# Fitting a helical minibinder to an Acinetobacter thioredoxin family protein

The binder covers a largely nonpolar surface on its target, a thioredoxin family protein from an unclassified Acinetobacter. There, a short helix and neighbouring loops present aliphatic and aromatic side chains among a few charges. Every structure and binding outcome here is computed, and none has been measured.

Target sequence: MKNMIDYTEDNAHDFEWFDGFAIIRFYADWCQPCVQHTHTFTCFVTQMSQDYPELKFGQVNIDHSPIVTLRHKVFGLPAILVFYQGQIIHRIAGLKSAHELRVIVYKILTNYLSQ

Starting binder, 94 residues: MSEEEEEVKEDEEMLKEMLSMALKSLPSAKSKEGMLKPFKVIRTIARHLIKEAKREIKESEDEEVREAAKAELKLAKKYLKKAEEEMEKIKKMQ

This is the structural model for those sequences.
Amino acid sequence: MKNMIDYTEDNAHDFEWFDGFAIIRFYADWCQPCVQHTHTFTCFVTQMSQDYPELKFGQVNIDHSPIVTLRHKVFGLPAILVFYQGQIIHRIAGLKSAHELRVIVYKILTNYLSQ
Amino acid sequence: MSEEEEEVKEDEEMLKEMLSMALKSLPSAKSKEGMLKPFKVIRTIARHLIKEAKREIKESEDEEVREAAKAELKLAKKYLKKAEEEMEKIKKMQ
């Protein structure tokens, strides 16, 4: 996926210091709901990237990046965190459909952009 | 509740949830390595928290910060022990 970055301990600062919106998925290989939700998240990223090319999308495998995971207080998996200017502004929990994810993120974007 | 006390509580909820997910993953794991991975995550986090808590206990001039660090240390040691115990059970499996 060209629109989605795999973040690790080494490059997490790229989204943590990004001066814009970043939408970051946290997952683990041993988390079956995470595995089952991978395609849904990928579809969501593809669709959102078409309309909002300025958004940064990525994912963190907690098996490889546990300290990044701790730093952002990720309680359960899968988790999707929305960052704006390096601050967490929303935490999306549960197995949302690609449509539900687009609606949630669209509302966030319009709220912040209309200010 | 102080910011320090809130953080200890958040770390406990995170570790508790991770342990629960790790235990639930065992029946579907396909290898010994797959069984160990979630507990290795918990162990890494717990070791990090222990190191940070020990530093705060030694270096902080604020009693409230030191007390929160002592609580964090106790919490992190608890979950380190739990993760290590599960890993030993897995390593002994045939």

Binder helix 1 lies along the target's Lys73, Phe75 and Trp30, while helix 2 runs from target Asp29 to Leu70. Each mutant carries one substitution in the binder and is compared with the parent, the best design so far. The parent changes only where stated.

## Valine in place of Met14

Problem: Should valine at this helix 1 position be avoided?

Solution: No, it boosts predicted binding, and this mutant becomes the parent. Methionine packs against target Thr69, Leu70, Val74 and Phe75; valine meets Leu70, Lys73 and Phe75. Binder Glu10 switches from target Phe75 to Lys73, and binder Glu13 gains Phe75. The shorter side chain may let the helix settle better.

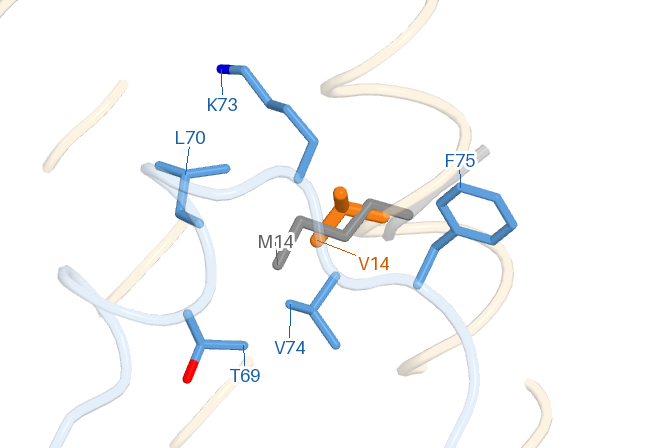
Valine (orange) in place of Met14 (gray), with target Thr69, Leu70, Lys73, Val74 and Phe75 (blue). Each close-up shows one of several predicted models, with close polar atoms joined by dashes; the discussion ignores those that don't recur across predictions.

## Valine in place of Leu49

Problem: Does valine here on helix 2 bring stronger binding than the parent's?

Solution: No, predicted binding weakens. Leucine rests against target Leu70, which valine only grazes. This hydrophobic contact probably needs the longer reach.

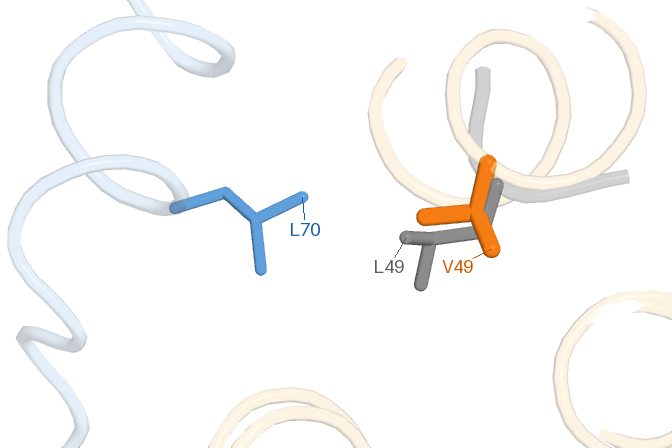
Valine in place of Leu49, beside target Leu70.

## Glutamine in place of Lys37

Problem: Glutamine at this helix 2 position would impair recognition of the target. True?

Solution: True, predicted recognition suffers badly. Lysine forms a salt bridge with target Asp29. Neutral glutamine instead touches target Trp30 and Leu77, hydrogen bonding to the latter's backbone, while binder Glu13 and Val14 lose target Phe75 and binder Val41 loses Asp63. The charge pair may hold the binder in register.

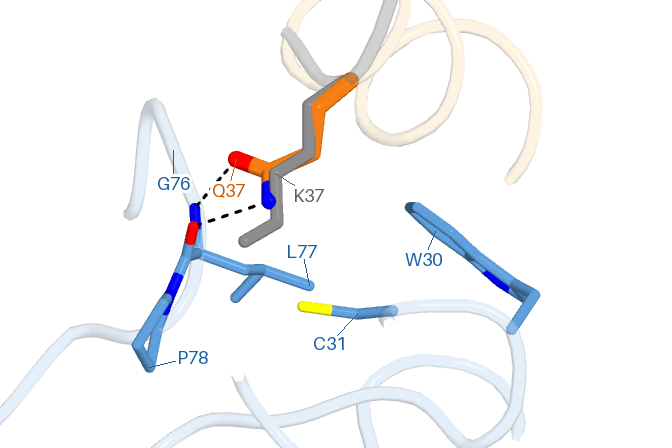
Glutamine in place of Lys37, near target Trp30, Gly76 and Leu77, with the parent laid onto the new pose.

## Alanine in place of Val41

Problem: If built, would this helix 2 mutant beat the parent at binding?

Solution: Probably not; it is predicted to fall far short. Valine sits against target Ile62 and Asp63, whereas alanine only skims them and Pro66. Removing two methyl groups likely leaves a gap.

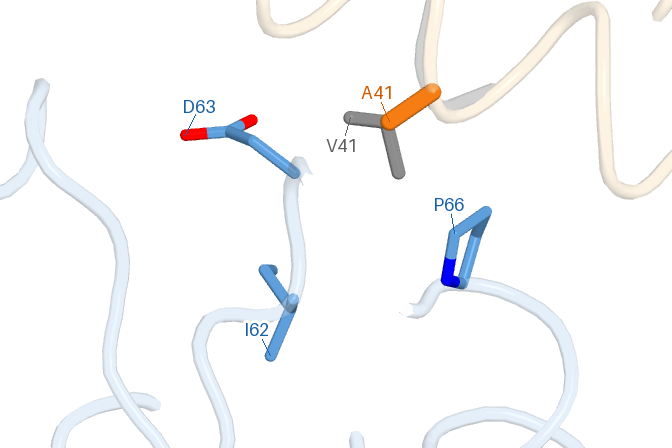
Alanine in place of Val41, with target Ile62, Asp63 and Pro66.

## Glutamine in place of Met18

Problem: Does this helix 1 mutant lose affinity?

Solution: Yes, predicted affinity falls sharply, and no reliable bound arrangement emerges. Methionine only brushes target Ile62, Thr69 and Val74, so contacts explain little. A polar amide may be costly in these mostly nonpolar surroundings.

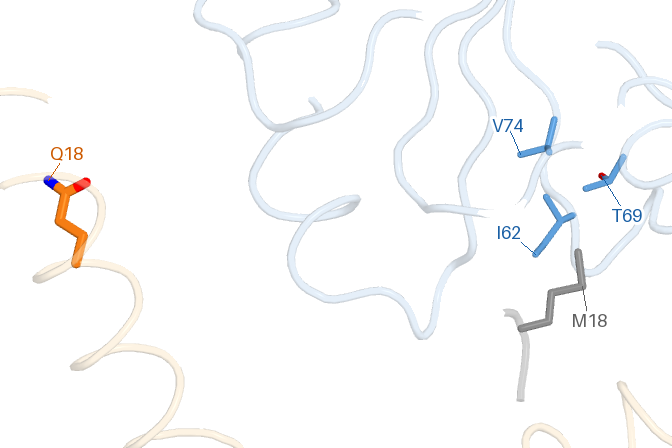
Glutamine in place of Met18, laid onto the parent's pose near target Ile62, Thr69 and Val74.

## Arginine in place of Glu13

Problem: Should arginine at this helix 1 position be avoided?

Solution: No, modelled binding improves, and this mutant becomes the parent. Both side chains lie against target Phe75, although binder Val14 now loses that contact. Arginine's flat, positive end plausibly suits an aromatic ring better than a carboxylate does.

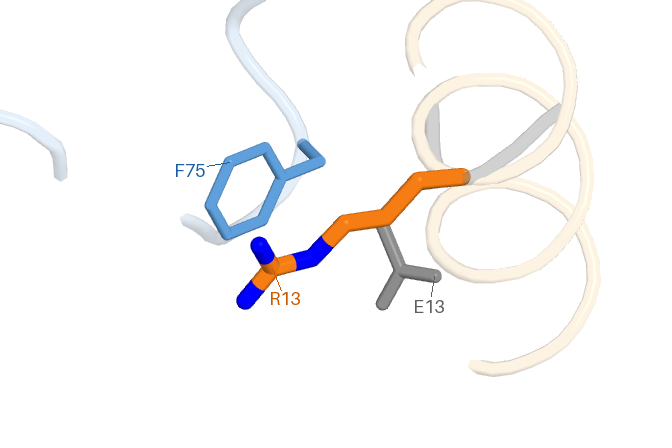
Arginine in place of Glu13, beside target Phe75.

## Valine in place of His48

Problem: Does valine here on helix 2 strengthen binding?

Solution: No, predicted binding is much weaker. Valine keeps histidine's contact with target Ile67, and binder Val14 regains target Phe75, so the contacts do not account for the drop. The ring's shape or polarity may matter.

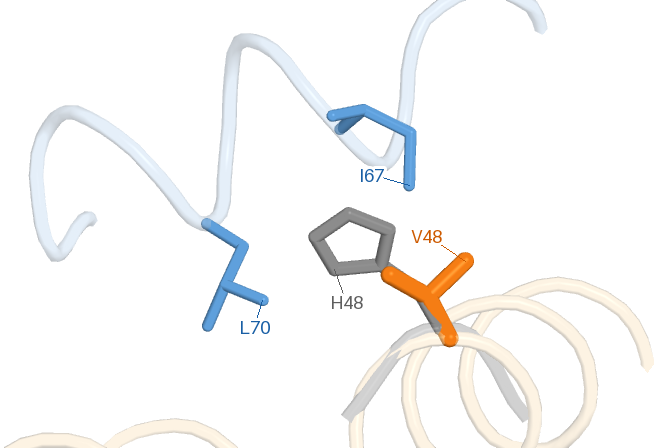
Valine in place of His48, with target Ile67 and Leu70.

## Tyrosine in place of Thr44

Problem: Tyrosine at this helix 2 position would impair recognition. True?

Solution: True, modelled recognition is severely impaired. Threonine touches target Pro66, and tyrosine adds Ile67. Binder Lys37 gains target Trp30, but binder Val41 loses Ile62, suggesting that the bulky ring displaces the helix.

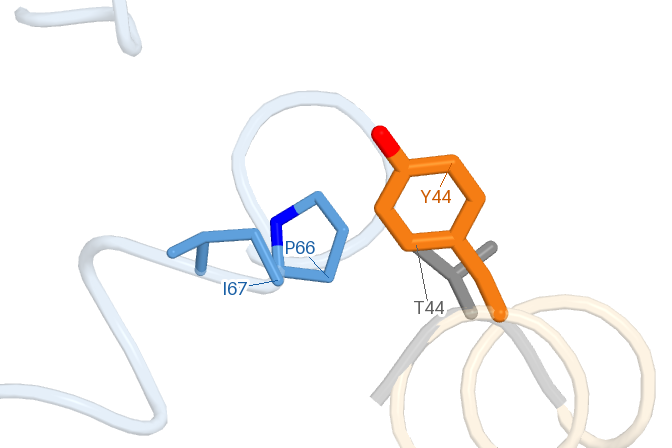
Tyrosine in place of Thr44, with target Pro66 and Ile67.

## Leucine in place of Ser25

Problem: Would this helix 1 mutant outdo the parent at binding?

Solution: Probably not; it falls short in the prediction. Leucine presses against target Trp30, which the parent's serine scarcely reaches. Binder Lys37 also meets Trp30 but loses its salt bridge to target Asp29, apparently a poor trade.

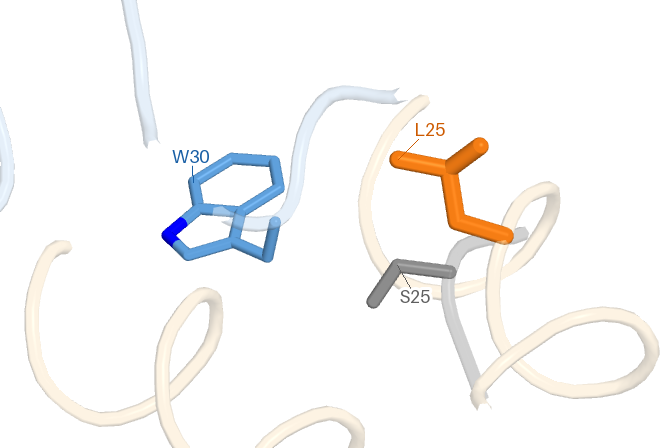
Leucine in place of Ser25, beside target Trp30.

## Arginine in place of Glu6

Problem: Does this charge reversal on helix 1 cost affinity?

Solution: No, predicted affinity is about the same, and the parent stays. Neither side chain makes lasting contact with the target. Binder Glu7 stops packing against target Lys73, at no evident cost.

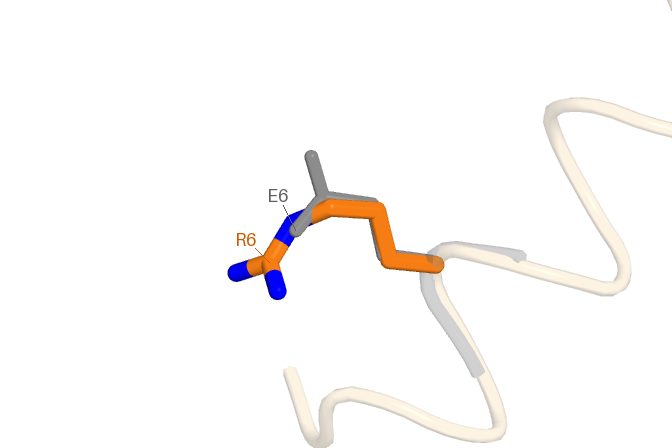
Arginine in place of Glu6, with no target residue close enough to draw.

## Methionine in place of Val14

Problem: Should restoring methionine to helix 1 be avoided, now that binder Arg13 is present?

Solution: Yes, predicted binding drops steeply. Valine in this parent rests on target Lys73; methionine instead meets Thr69, Leu70 and Phe75. Binder Glu10 returns to Phe75, and both it and Glu7 stop packing against Lys73. The longer side chain seems to reseat the helix unfavourably.

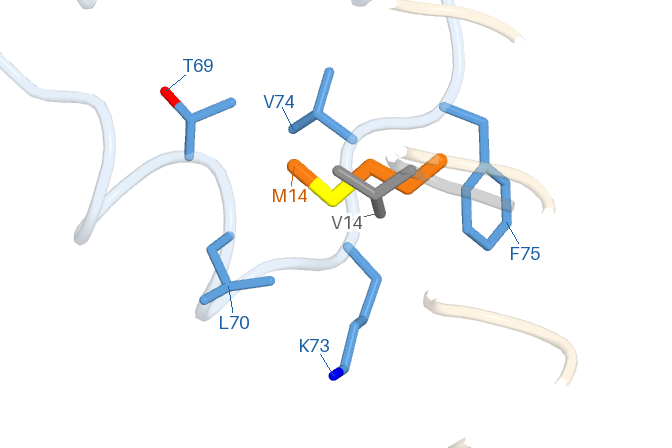
Methionine in place of Val14, with target Thr69, Leu70, Lys73 and Phe75.

## Aspartate in place of Pro38

Problem: Does aspartate here on helix 2 bring stronger binding?

Solution: No, predicted binding is far weaker, with no dependable docking. Proline's nonpolar ring lies against target Trp30. Aspartate likely forfeits that fit and brings negative charge near target Asp63.

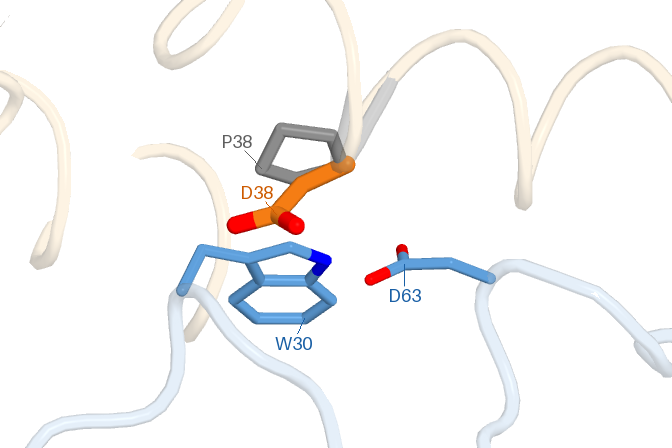
Aspartate in place of Pro38, laid onto the parent's pose near target Trp30 and Asp63.

## Threonine in place of Met21

Problem: Threonine at this helix 1 position would impair recognition. True?

Solution: True, and the predicted loss is large. Methionine spans target Trp30, Gly76 and Leu77, while threonine keeps only Trp30. Bridging these loops appears to take a long, flexible side chain.

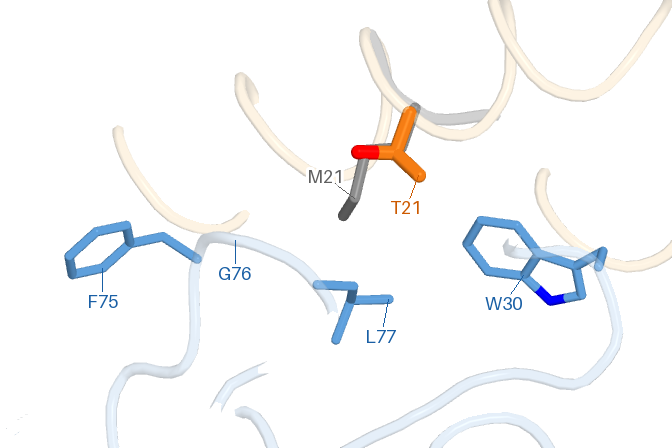
Threonine in place of Met21, with target Trp30, Gly76 and Leu77.

## Isoleucine in place of Val14

Problem: Would this helix 1 mutant bind better than the parent?

Solution: Probably not; it is expected to bind less well. Isoleucine keeps valine's contact with target Lys73 and adds Phe75, while binder Glu7 stops packing against Lys73. Even one extra carbon may be too much.

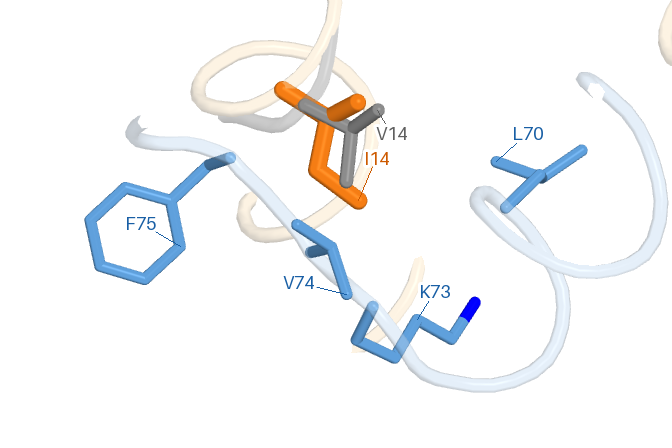
Isoleucine in place of Val14, with target Lys73 and Phe75.

## Leucine in place of Val14

Problem: Does leucine at this helix 1 position cost affinity?

Solution: Yes, predicted affinity declines. Leucine reaches beyond target Lys73 to Leu70, Val74 and Phe75, but binder Glu7 and Glu10 no longer pack against Lys73. The added contacts may come at the expense of the helix's fit.

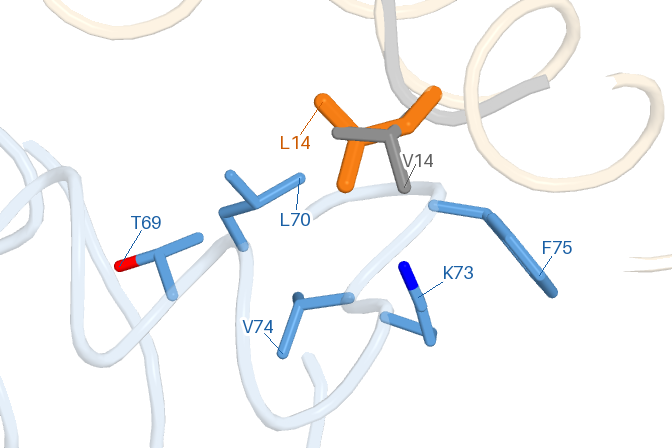
Leucine in place of Val14, with target Leu70, Lys73, Val74 and Phe75.

## Leucine in place of Met18

Problem: Should leucine here on helix 1 be avoided?

Solution: Not necessarily; it is roughly neutral for predicted binding, and the parent stays. Methionine grazes target Ile62, Thr69, Val74 and Phe75, and leucine just Ile62 and Phe75. Given the glutamine result, nonpolar character seems more important than exact shape.

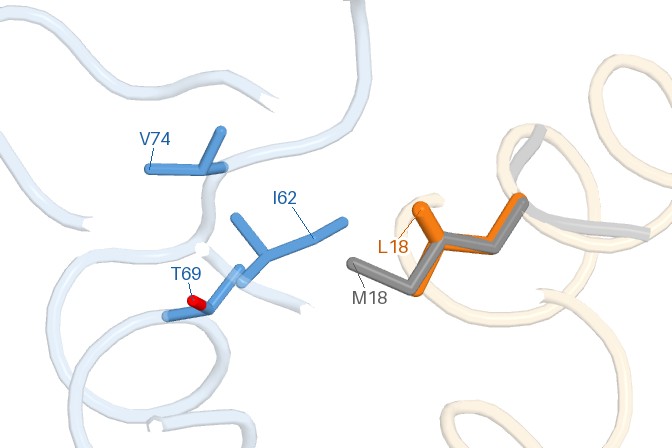
Leucine in place of Met18, near target Ile62, Thr69 and Val74.

## Methionine in place of His48

Problem: Does methionine here on helix 2 strengthen binding?

Solution: No, computed binding weakens greatly, and the mutant's position on the target is uncertain. Histidine lies against target Ile67. Since neither valine nor methionine can stand in for it, hydrophobicity alone seems insufficient.

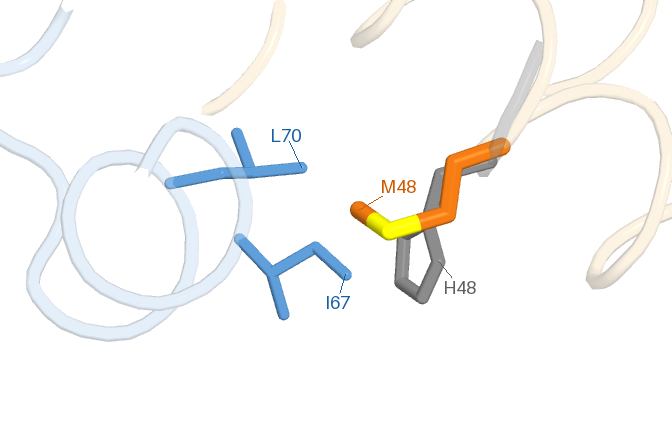
Methionine in place of His48, with target Ile67 and Leu70.

## Asparagine in place of Val14

Problem: Asparagine at this helix 1 position would impair recognition. True?

Solution: True, predicted recognition is far poorer. Asparagine leaves valine's partner, target Lys73, to touch Phe75 and hydrogen bond to its backbone. Binder Glu7 and Glu10 stop packing against Lys73, and binder Arg13 loses Phe75. The position apparently needs to be nonpolar as well as compact.

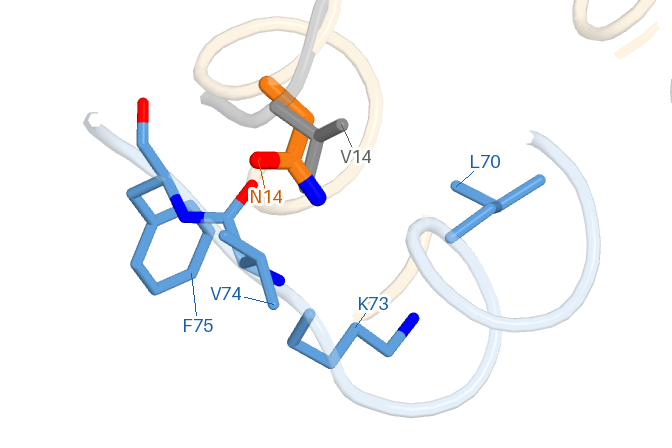
Asparagine in place of Val14, with target Lys73 and Phe75.

## Methionine in place of Val41

Problem: If built, would this helix 2 mutant beat the parent at binding?

Solution: Probably not; it is predicted to trail by a wide margin. Methionine keeps valine's contacts with target Ile62 and Asp63 and adds Trp30. Binder Lys37 gains target Asp63, but binder Met21 loses Gly76, hinting at crowding. Together with the alanine result, this suggests a narrow size preference.

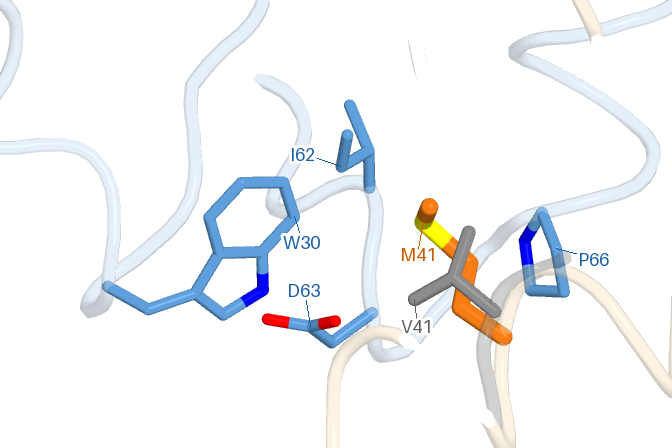
Methionine in place of Val41, with target Trp30, Ile62 and Asp63.

## The resulting design

The best design carries valine in place of Met14 and arginine in place of Glu13. It is predicted to bind far better than the starting binder, with a confidently modelled interface.

Final sequence: MSEEEEEVKEDERVLKEMLSMALKSLPSAKSKEGMLKPFKVIRTIARHLIKEAKREIKESEDEEVREAAKAELKLAKKYLKKAEEEMEKIKKMQ

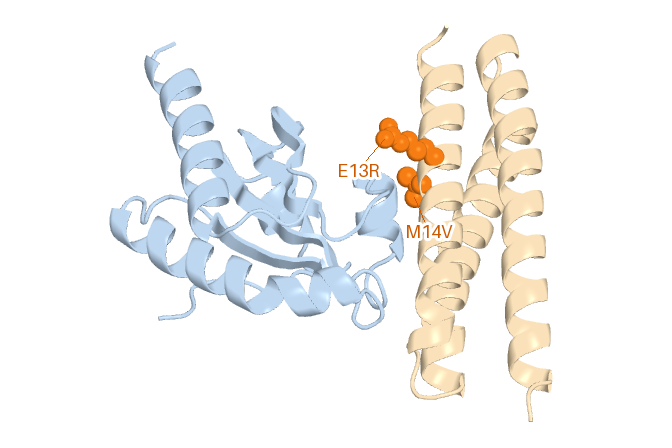
The final complex, with the target pale blue, the binder pale orange and the substituted Arg13 and Val14 side chains as orange spheres.

## What this target wants from a binder

On binder helix 1, the predictions favor compact, nonpolar Val14 against target Lys73, Arg13 against target Phe75, and long Met21 across target Trp30, Gly76 and Leu77. Binder position 18 accepts methionine or leucine, and position 25 does better with serine than leucine. Binder Glu7 and Asp11 form salt bridges with target Lys73, though neither is tested by substitution.

On helix 2, they favor Lys37 paired with target Asp29, Pro38 on target Trp30, and valine-sized bulk at position 41 against target Ile62 and Asp63. Further along, small Thr44, the His48 ring and the longer Leu49 suit target Pro66, Ile67 and Leu70, respectively.

The predictions argue against losing the salt bridge to target Asp29, shortening binder residues 21, 41 or 49, enlarging 14, 25, 41 or 44, making 48 aliphatic, and putting polar amides at 14 or 18 or an acid at 38. Extra contacts often accompany weaker predicted binding, so judge each side chain by how well it fits and by what its neighbours lose.